Q: What is the target?

A: It is the acid stress protein IbaG from Gammaproteobacteria, and the binder is a nanobody.

Q: The target sequence is: MLGFASPCSSQLRTIPRLSNAVVSVNGMGMQVELIEQRLLEHFPSSDVKVNGDGSHFDVRVVSAAFLDLRAVKRQQLVYAAVNDWIKDGSLHAINIKALTPDEAQP

The starting nanobody is: QVQLQESGGGLVQPGGSLRLSCAASGFTFSIPYMRWYRQAPGEEREFVAFIAIPFGITNYADSVKGRFTISRDNGKNTLYLQMNSLKPEDTAVYFCVALTRNDEESWGQGTQVTVSS

Predicted complex (target, then binder):
């Protein structure tokens, strides 16, 4: 539950911020929480931190999945997890920091 | 709990080929990442090859790139390592390793590969 009452009047928002077919205010553009949830689905037990302003996102993923992988391969794994959003334009700019648990130690 | 069993090792001449197999059982649905490592006598274990099961993304150690190919048979829960152009330096015990979704590693018992010069 979103915790907001939806302003569902047809003229309250002429540009739908919520792109769902039913309610103009129900959906949001790409958000930190959506990216975090998707990354945790693909990298379970990882440490995921996403920051962003809706247009540009900084993503930090700490996972054993990256062990012995070069940076470009790690980025490929992260991109593959969100590729559908990249293809449809929902996710435009993403900066990835993909670390193993050992690399993430202070 | 995932269990892994390697097979396909043996004695081969330099320039020859072998195909290693790694049969996975247990909760294999939960294994998104698999690797081959090897260990020669008196040496530390060395990374050989990686595959991410979703998407087919692979990576190889420089020493084997172009000669070894990692793959998986989706229908049989079996990981393969095709090893071509074998060299005496490839002599080692080869281990199949699975990383589960909980970051737990499961290791096989290993299969010996010997390349005699």

Where do they meet?

A: The site spans the target's His42 to Ser45, Ser63 to Arg70, and a helical face from Lys73 to Ala81. Numbering is sequential along each chain, with no antibody scheme. All structures and outcomes here are computed, not measured.

Q: What is the predicted binding consequence of editing the binder's alanine 52 to tryptophan and phenylalanine 55 to leucine?

A: None. In CDR2, Ala52 only grazes the target's Leu77, whereas tryptophan lies against His42, Phe43 and Leu77. Leu55 keeps the target's Ala80 but loses His42, and other binder contacts slip, including Tyr33's with Phe43. Gains and losses may cancel, and the start remains the working design.

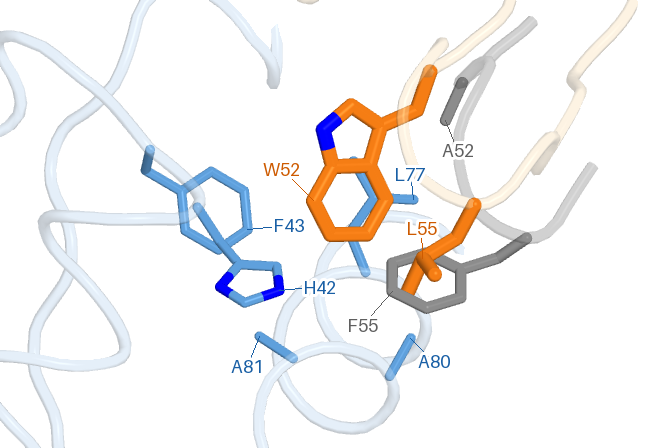
Alanine 52 to tryptophan and phenylalanine 55 to leucine near the target's His42, Phe43, Leu77 and Ala80, with old side chains gray, new ones orange and target residues blue. Here and below, any dashes link polar atoms that lie close in one sampled model; the discussion ignores those that don't recur across predictions.

Q: Could proline 32 to tyrosine weaken the interaction?

A: Yes, it is predicted to weaken it greatly. Pro32 in CDR1 has no stable contact to lose, yet the variant cannot be placed reliably on the target. The contacts don't explain this, and the edit is dropped.

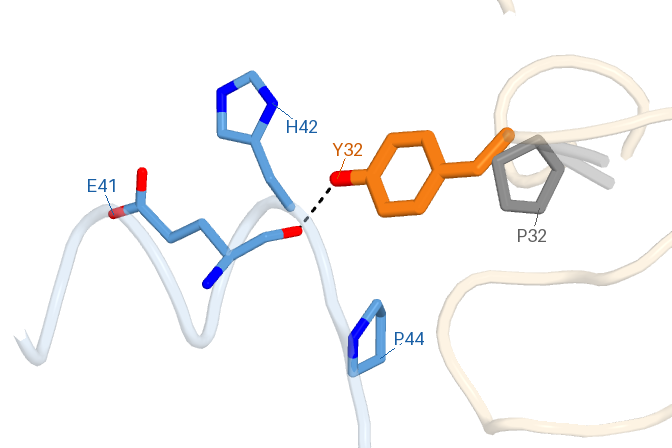
Proline 32 to tyrosine beside the target's Glu41, His42 and Pro44.

Q: Would proline 32 to tyrosine, tyrosine 33 to valine and asparagine 102 to tyrosine be worth keeping together?

A: No, predicted binding declines sharply. The binder's Tyr33 hydrogen-bonds to the target's His42 backbone and touches Phe43 and Ala65, while Asn102 in CDR3 just brushes Ser45. Valine cannot supply that bond, but the variant has no dependable pose, and Tyr32 alone is enough to cause such a drop here.

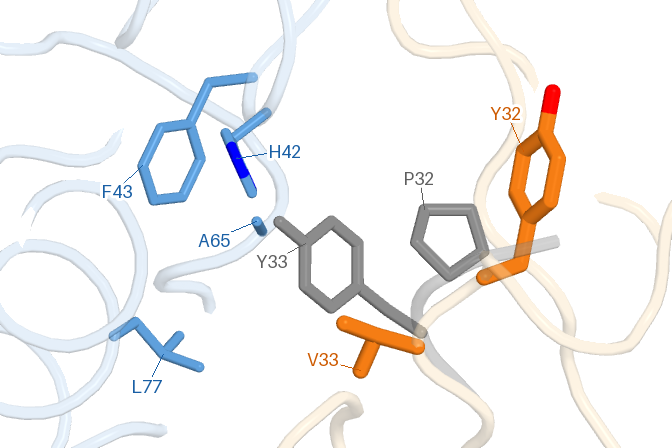
Proline 32 to tyrosine and tyrosine 33 to valine, overlaid on the earlier pose near the target's His42, Phe43 and Ala65.

Q: What happens to affinity with proline 32 to tyrosine and isoleucine 53 to leucine?

A: Predicted affinity falls steeply. Neither original residue holds a consistent target contact, and the variant's placement is uncertain. Leucine in CDR2 evidently does not offset Tyr32, so the working design is unchanged.

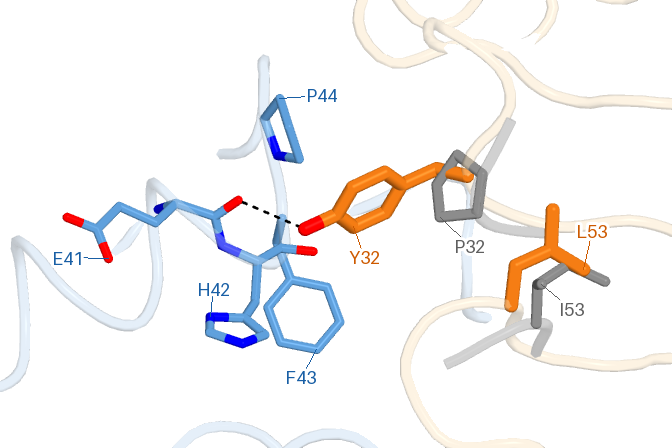
Proline 32 to tyrosine and isoleucine 53 to leucine near the target's Glu41, His42, Phe43 and Pro44.

Q: Good or bad for binding: arginine 35 to lysine with aspartate 103 to asparagine?

A: Very bad, by prediction, with no clear pose. The binder's Arg35 hydrogen-bonds to the target's backbone at Ala65 and Leu67, while Asp103 in CDR3 only skims the surface near Ser45 and Ala64. Lysine keeps the charge but lacks arginine's broad, forked hydrogen-bonding group, making it the likelier cause, though the edits come together.

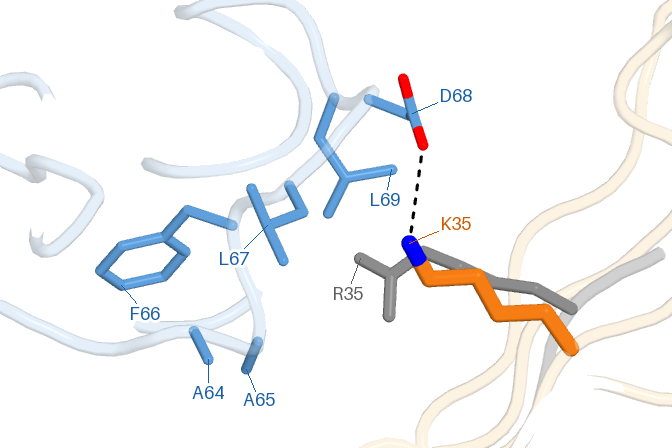
Arginine 35 to lysine beside the target's Ala64, Ala65 and Leu67.

Q: Might asparagine 59 to aspartate with leucine 99 to phenylalanine be expected to bind more poorly?

A: No; it is expected to bind better, and it becomes the working design. In CDR2, Asp59 stays against the target's Leu69 and Lys73, trading a hydrogen bond to the Asp68 backbone for a backbone bond and salt bridge with Arg70. In CDR3, Phe99 meets the target's Leu67, where leucine met Ala64 and Ala65. Either the charge pairing or the larger hydrophobic surface could help.

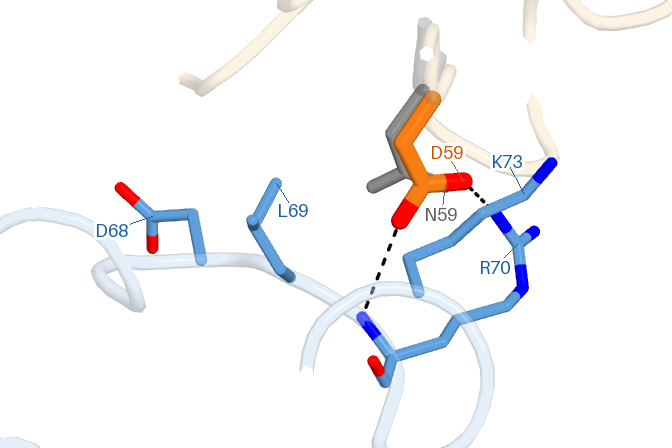
Asparagine 59 to aspartate among the target's Asp68, Leu69, Arg70 and Lys73.

Q: What is predicted for aspartate 59 to asparagine with glutamate 105 to tyrosine?

A: Decline. Neutral Asn59 gives up both links to the target's Arg70. Unlike the uninvolved glutamate, Tyr105 in CDR3 bonds to the target's Ala64 backbone and touches Leu67, but the binder's Phe99 shifts from Leu67 to Ala65. The lost charge or that displacement may be responsible, and neither edit stays.

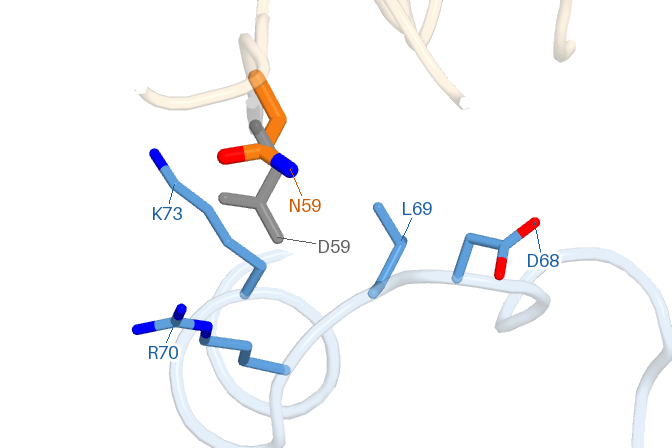
Aspartate 59 to asparagine near the target's Leu69, Arg70 and Lys73.

Q: Could alanine 52 to tryptophan, by itself, weaken the interaction?

A: Unlikely; it is predicted to strengthen it, and it joins the working design. Where alanine hardly reaches the target's Leu77, the large ring spans His42, Phe43 and Leu77, probably filling an underused hydrophobic space. The gain comes even though the binder's Asp59 loses its links to Arg70.

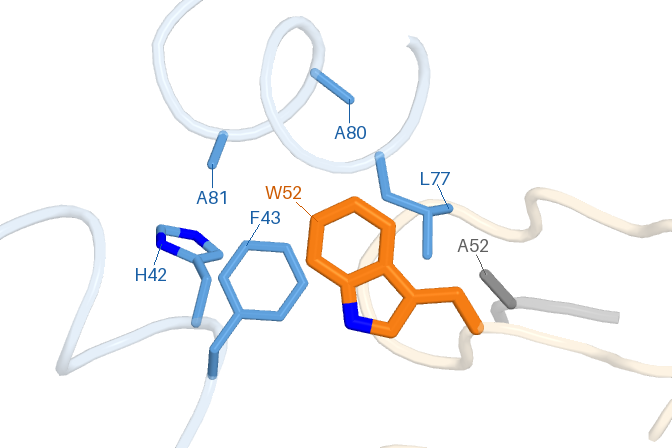
Alanine 52 to tryptophan amid the target's His42, Phe43 and Leu77.

Q: If arginine 35 to proline were adopted, would it be worth keeping?

A: No, modelled binding declines drastically, and no trustworthy pose remains. Proline cannot donate the hydrogen bonds that arginine makes to the target's Ala65 and Leu67 backbone, and it may distort the nanobody's strand. Together with the lysine variant, this suggests Arg35 is an anchor.

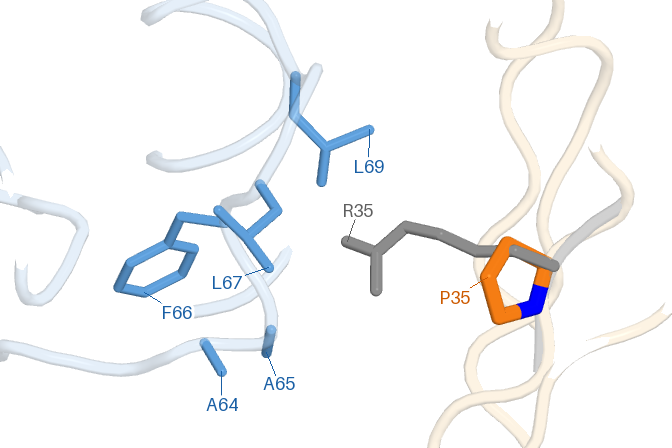
Arginine 35 to proline, overlaid on the earlier pose beside the target's Ala65 and Leu67.

Q: What happens to affinity with aspartate 103 to asparagine alone?

A: Predicted affinity holds steady. Both side chains rest against the target's Ser45, so the charge seems dispensable, and the binder's Phe99 picks up Ala64 without benefit. Asp103 stays. This also points to Lys35 as the trouble in the earlier pair, although the background differs.

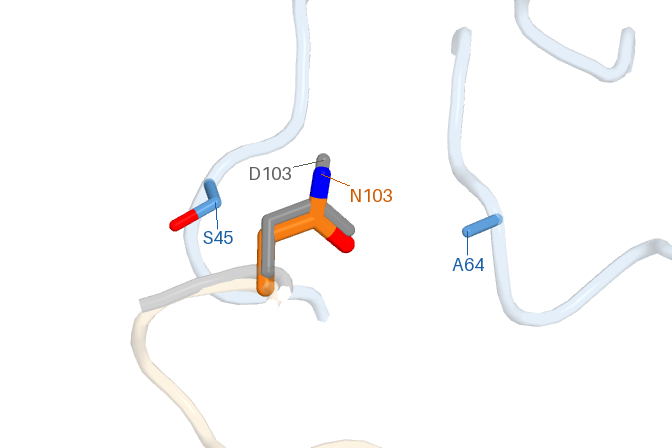
Aspartate 103 to asparagine near the target's Ser45 and Ala64.

Q: Good or bad: phenylalanine 55 to leucine with aspartate 59 to asparagine?

A: Bad, as modelled, so both are set aside. The smaller Leu55 retains the target's Ala80 but loses His42, while Asn59 touches Leu69 and Lys73 just as aspartate does. The lost His42 contact may matter, but so may removing a negative charge near Arg70 and Lys73.

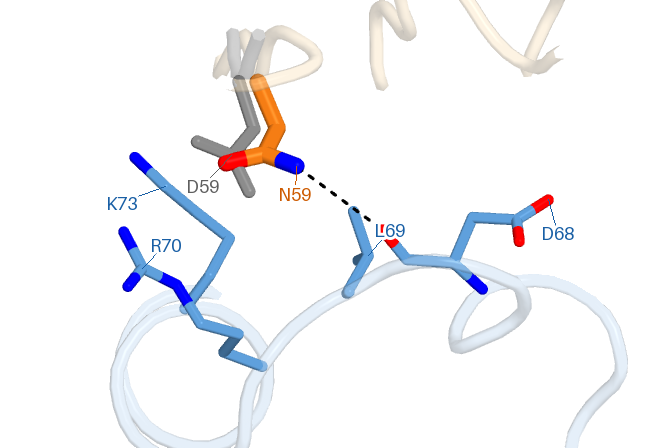
Aspartate 59 to asparagine beside the target's Leu69, Arg70 and Lys73.

Q: Might aspartate 103 to serine bind more poorly?

A: No; predicted binding is similar. Aspartate leans on the target's Ser45, while the shorter serine only brushes Pro44 and Ser45. That contact appears to contribute little, and the working design stands.

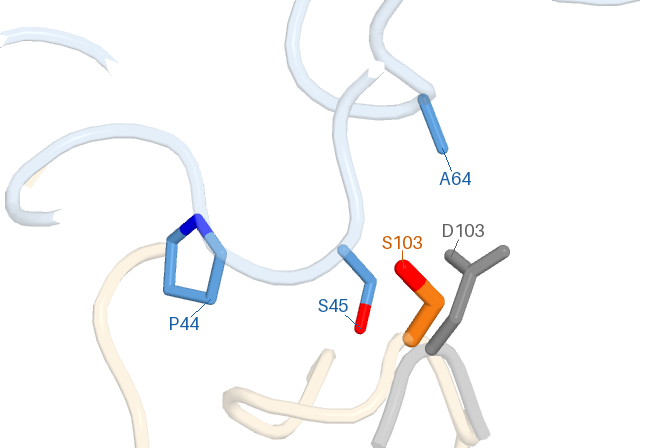
Aspartate 103 to serine near the target's Pro44, Ser45 and Ala64.

Q: What is the computed effect of asparagine 102 to histidine?

A: None. Both residues make only glancing contact with the target's Ser45, so the ring apparently finds nothing new to grip. Asn102 stays.

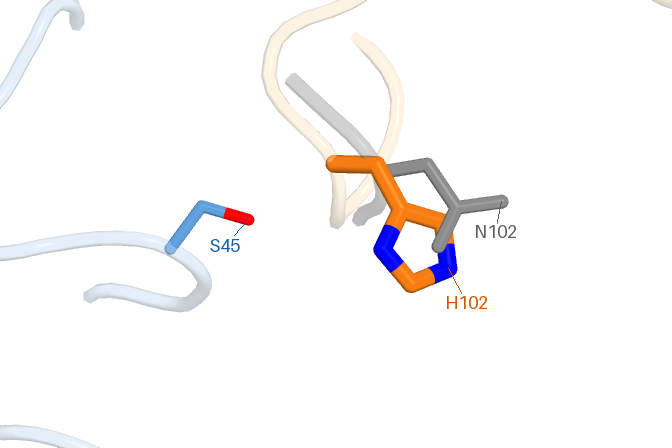
Asparagine 102 to histidine beside the target's Ser45.

Q: Could tryptophan 52 to aspartate with aspartate 59 to asparagine weaken the interaction?

A: Yes, severe weakening is predicted, with no convincing pose. Position 59 has been touching the target's Leu69 and Lys73, which asparagine can also do. Asp52 is the likelier cause, since it replaces the ring covering His42, Phe43 and Leu77 with a small charged group, costly to bury there. Neither edit is kept.

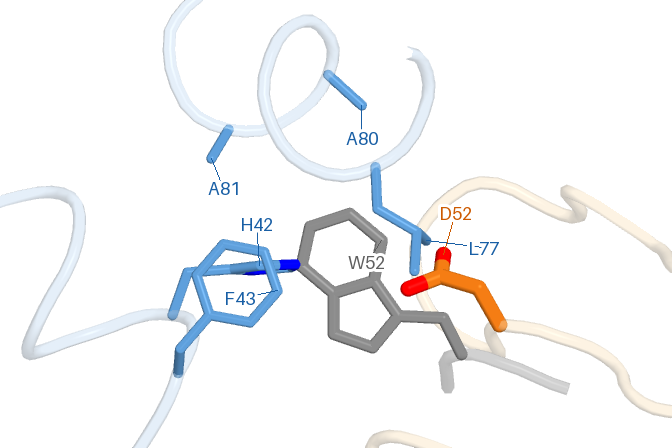
Tryptophan 52 to aspartate near the target's His42, Phe43 and Leu77.

Q: Would proline 32 to tyrosine, tyrosine 33 to valine and aspartate 59 to asparagine be worth keeping?

A: Yes, predicted binding improves, and all three enter the working design. Tyr32 reaches the target's Pro44, which proline does not. Val33 preserves the Ala65 contact, the only one Tyr33 still makes, and Asn59 keeps Leu69 and Lys73. The earlier Tyr32 variants lack Trp52 and Phe99, which may hold the binder in place well enough for the new ring to contribute. No single edit can be credited.

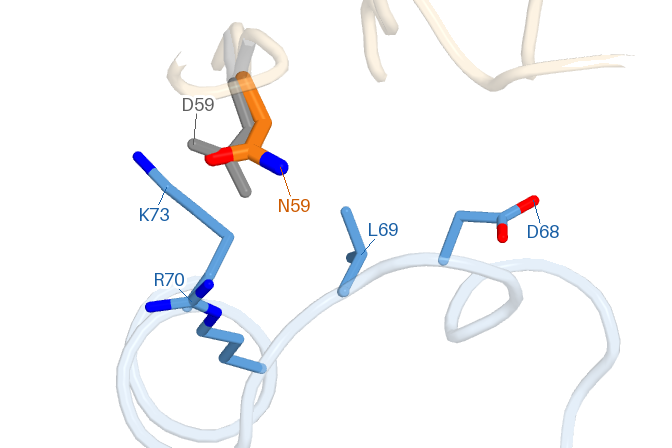
Aspartate 59 to asparagine among the target's Asp68, Leu69, Arg70 and Lys73.

Q: What happens to affinity with phenylalanine 55 to leucine and asparagine 102 to tyrosine?

A: Predicted affinity rises, and both are carried forward. Leu55 gives up the target's Ala81 but holds Ala80 and, unlike in the earlier leucine variants, His42. Tyr102 only skims Ser45, as asparagine does, and the binder's Ile57 loses Gln76. These contacts don't account for the gain.

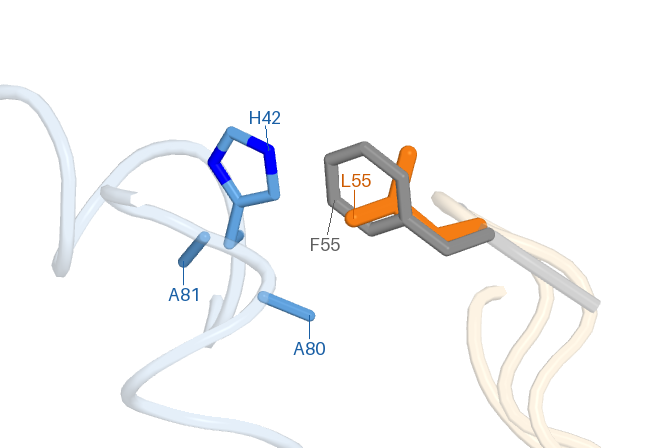
Phenylalanine 55 to leucine near the target's His42, Ala80 and Ala81.

Q: Which design is best overall?

A: That last variant, which has a confidently modelled interface and is predicted to bind far better than the start. It carries Tyr32, Val33, Trp52, Leu55, Phe99 and Tyr102, with position 59 back at asparagine.

Its sequence is: QVQLQESGGGLVQPGGSLRLSCAASGFTFSIYVMRWYRQAPGEEREFVAFIWIPLGITNYADSVKGRFTISRDNGKNTLYLQMNSLKPEDTAVYFCVAFTRYDEESWGQGTQVTVSS

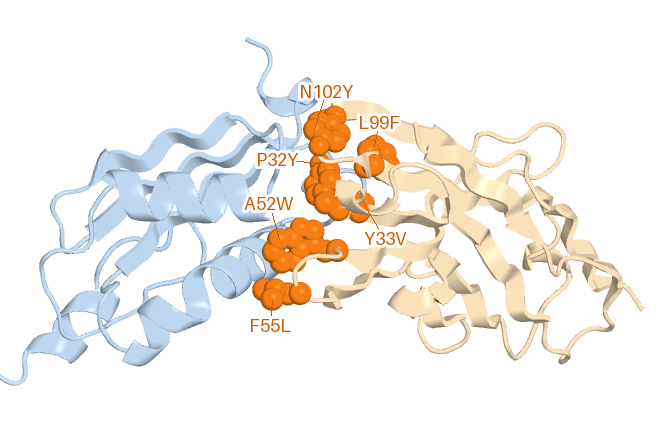
The whole final complex, with the target pale blue, the binder pale orange and side chains that differ from the start as orange spheres.

Q: What does this target want from a binder?

A: The predictions favor arginine at binder position 35, bonding to the target's backbone at Ala64, Ala65 and Leu67, and tryptophan at 52, covering His42, Phe43 and Leu77 and bonding to the His42 backbone. Hydrophobic side chains surround these anchors: the binder's Phe50 and Ile57 meet Leu77, Leu55 meets His42 and Ala80, and Phe99 meets Leu67. With that support, Tyr32 and Val33 suit the target's Pro44 and Ala65.

Polar contacts complete the modelled interface, though these are not tested by edits: the binder's Tyr37 bonds to Asp68, Asp62 pairs with Arg70, and the backbones of Thr58 and Arg101 bond to Lys73 and Ser45. Binder position 59 takes asparagine or aspartate depending on context, while 102 and 103 appear tolerant.

The predictions argue against lysine or proline at 35, aspartate at 52, and tyrosine at 32 in an otherwise unimproved interface.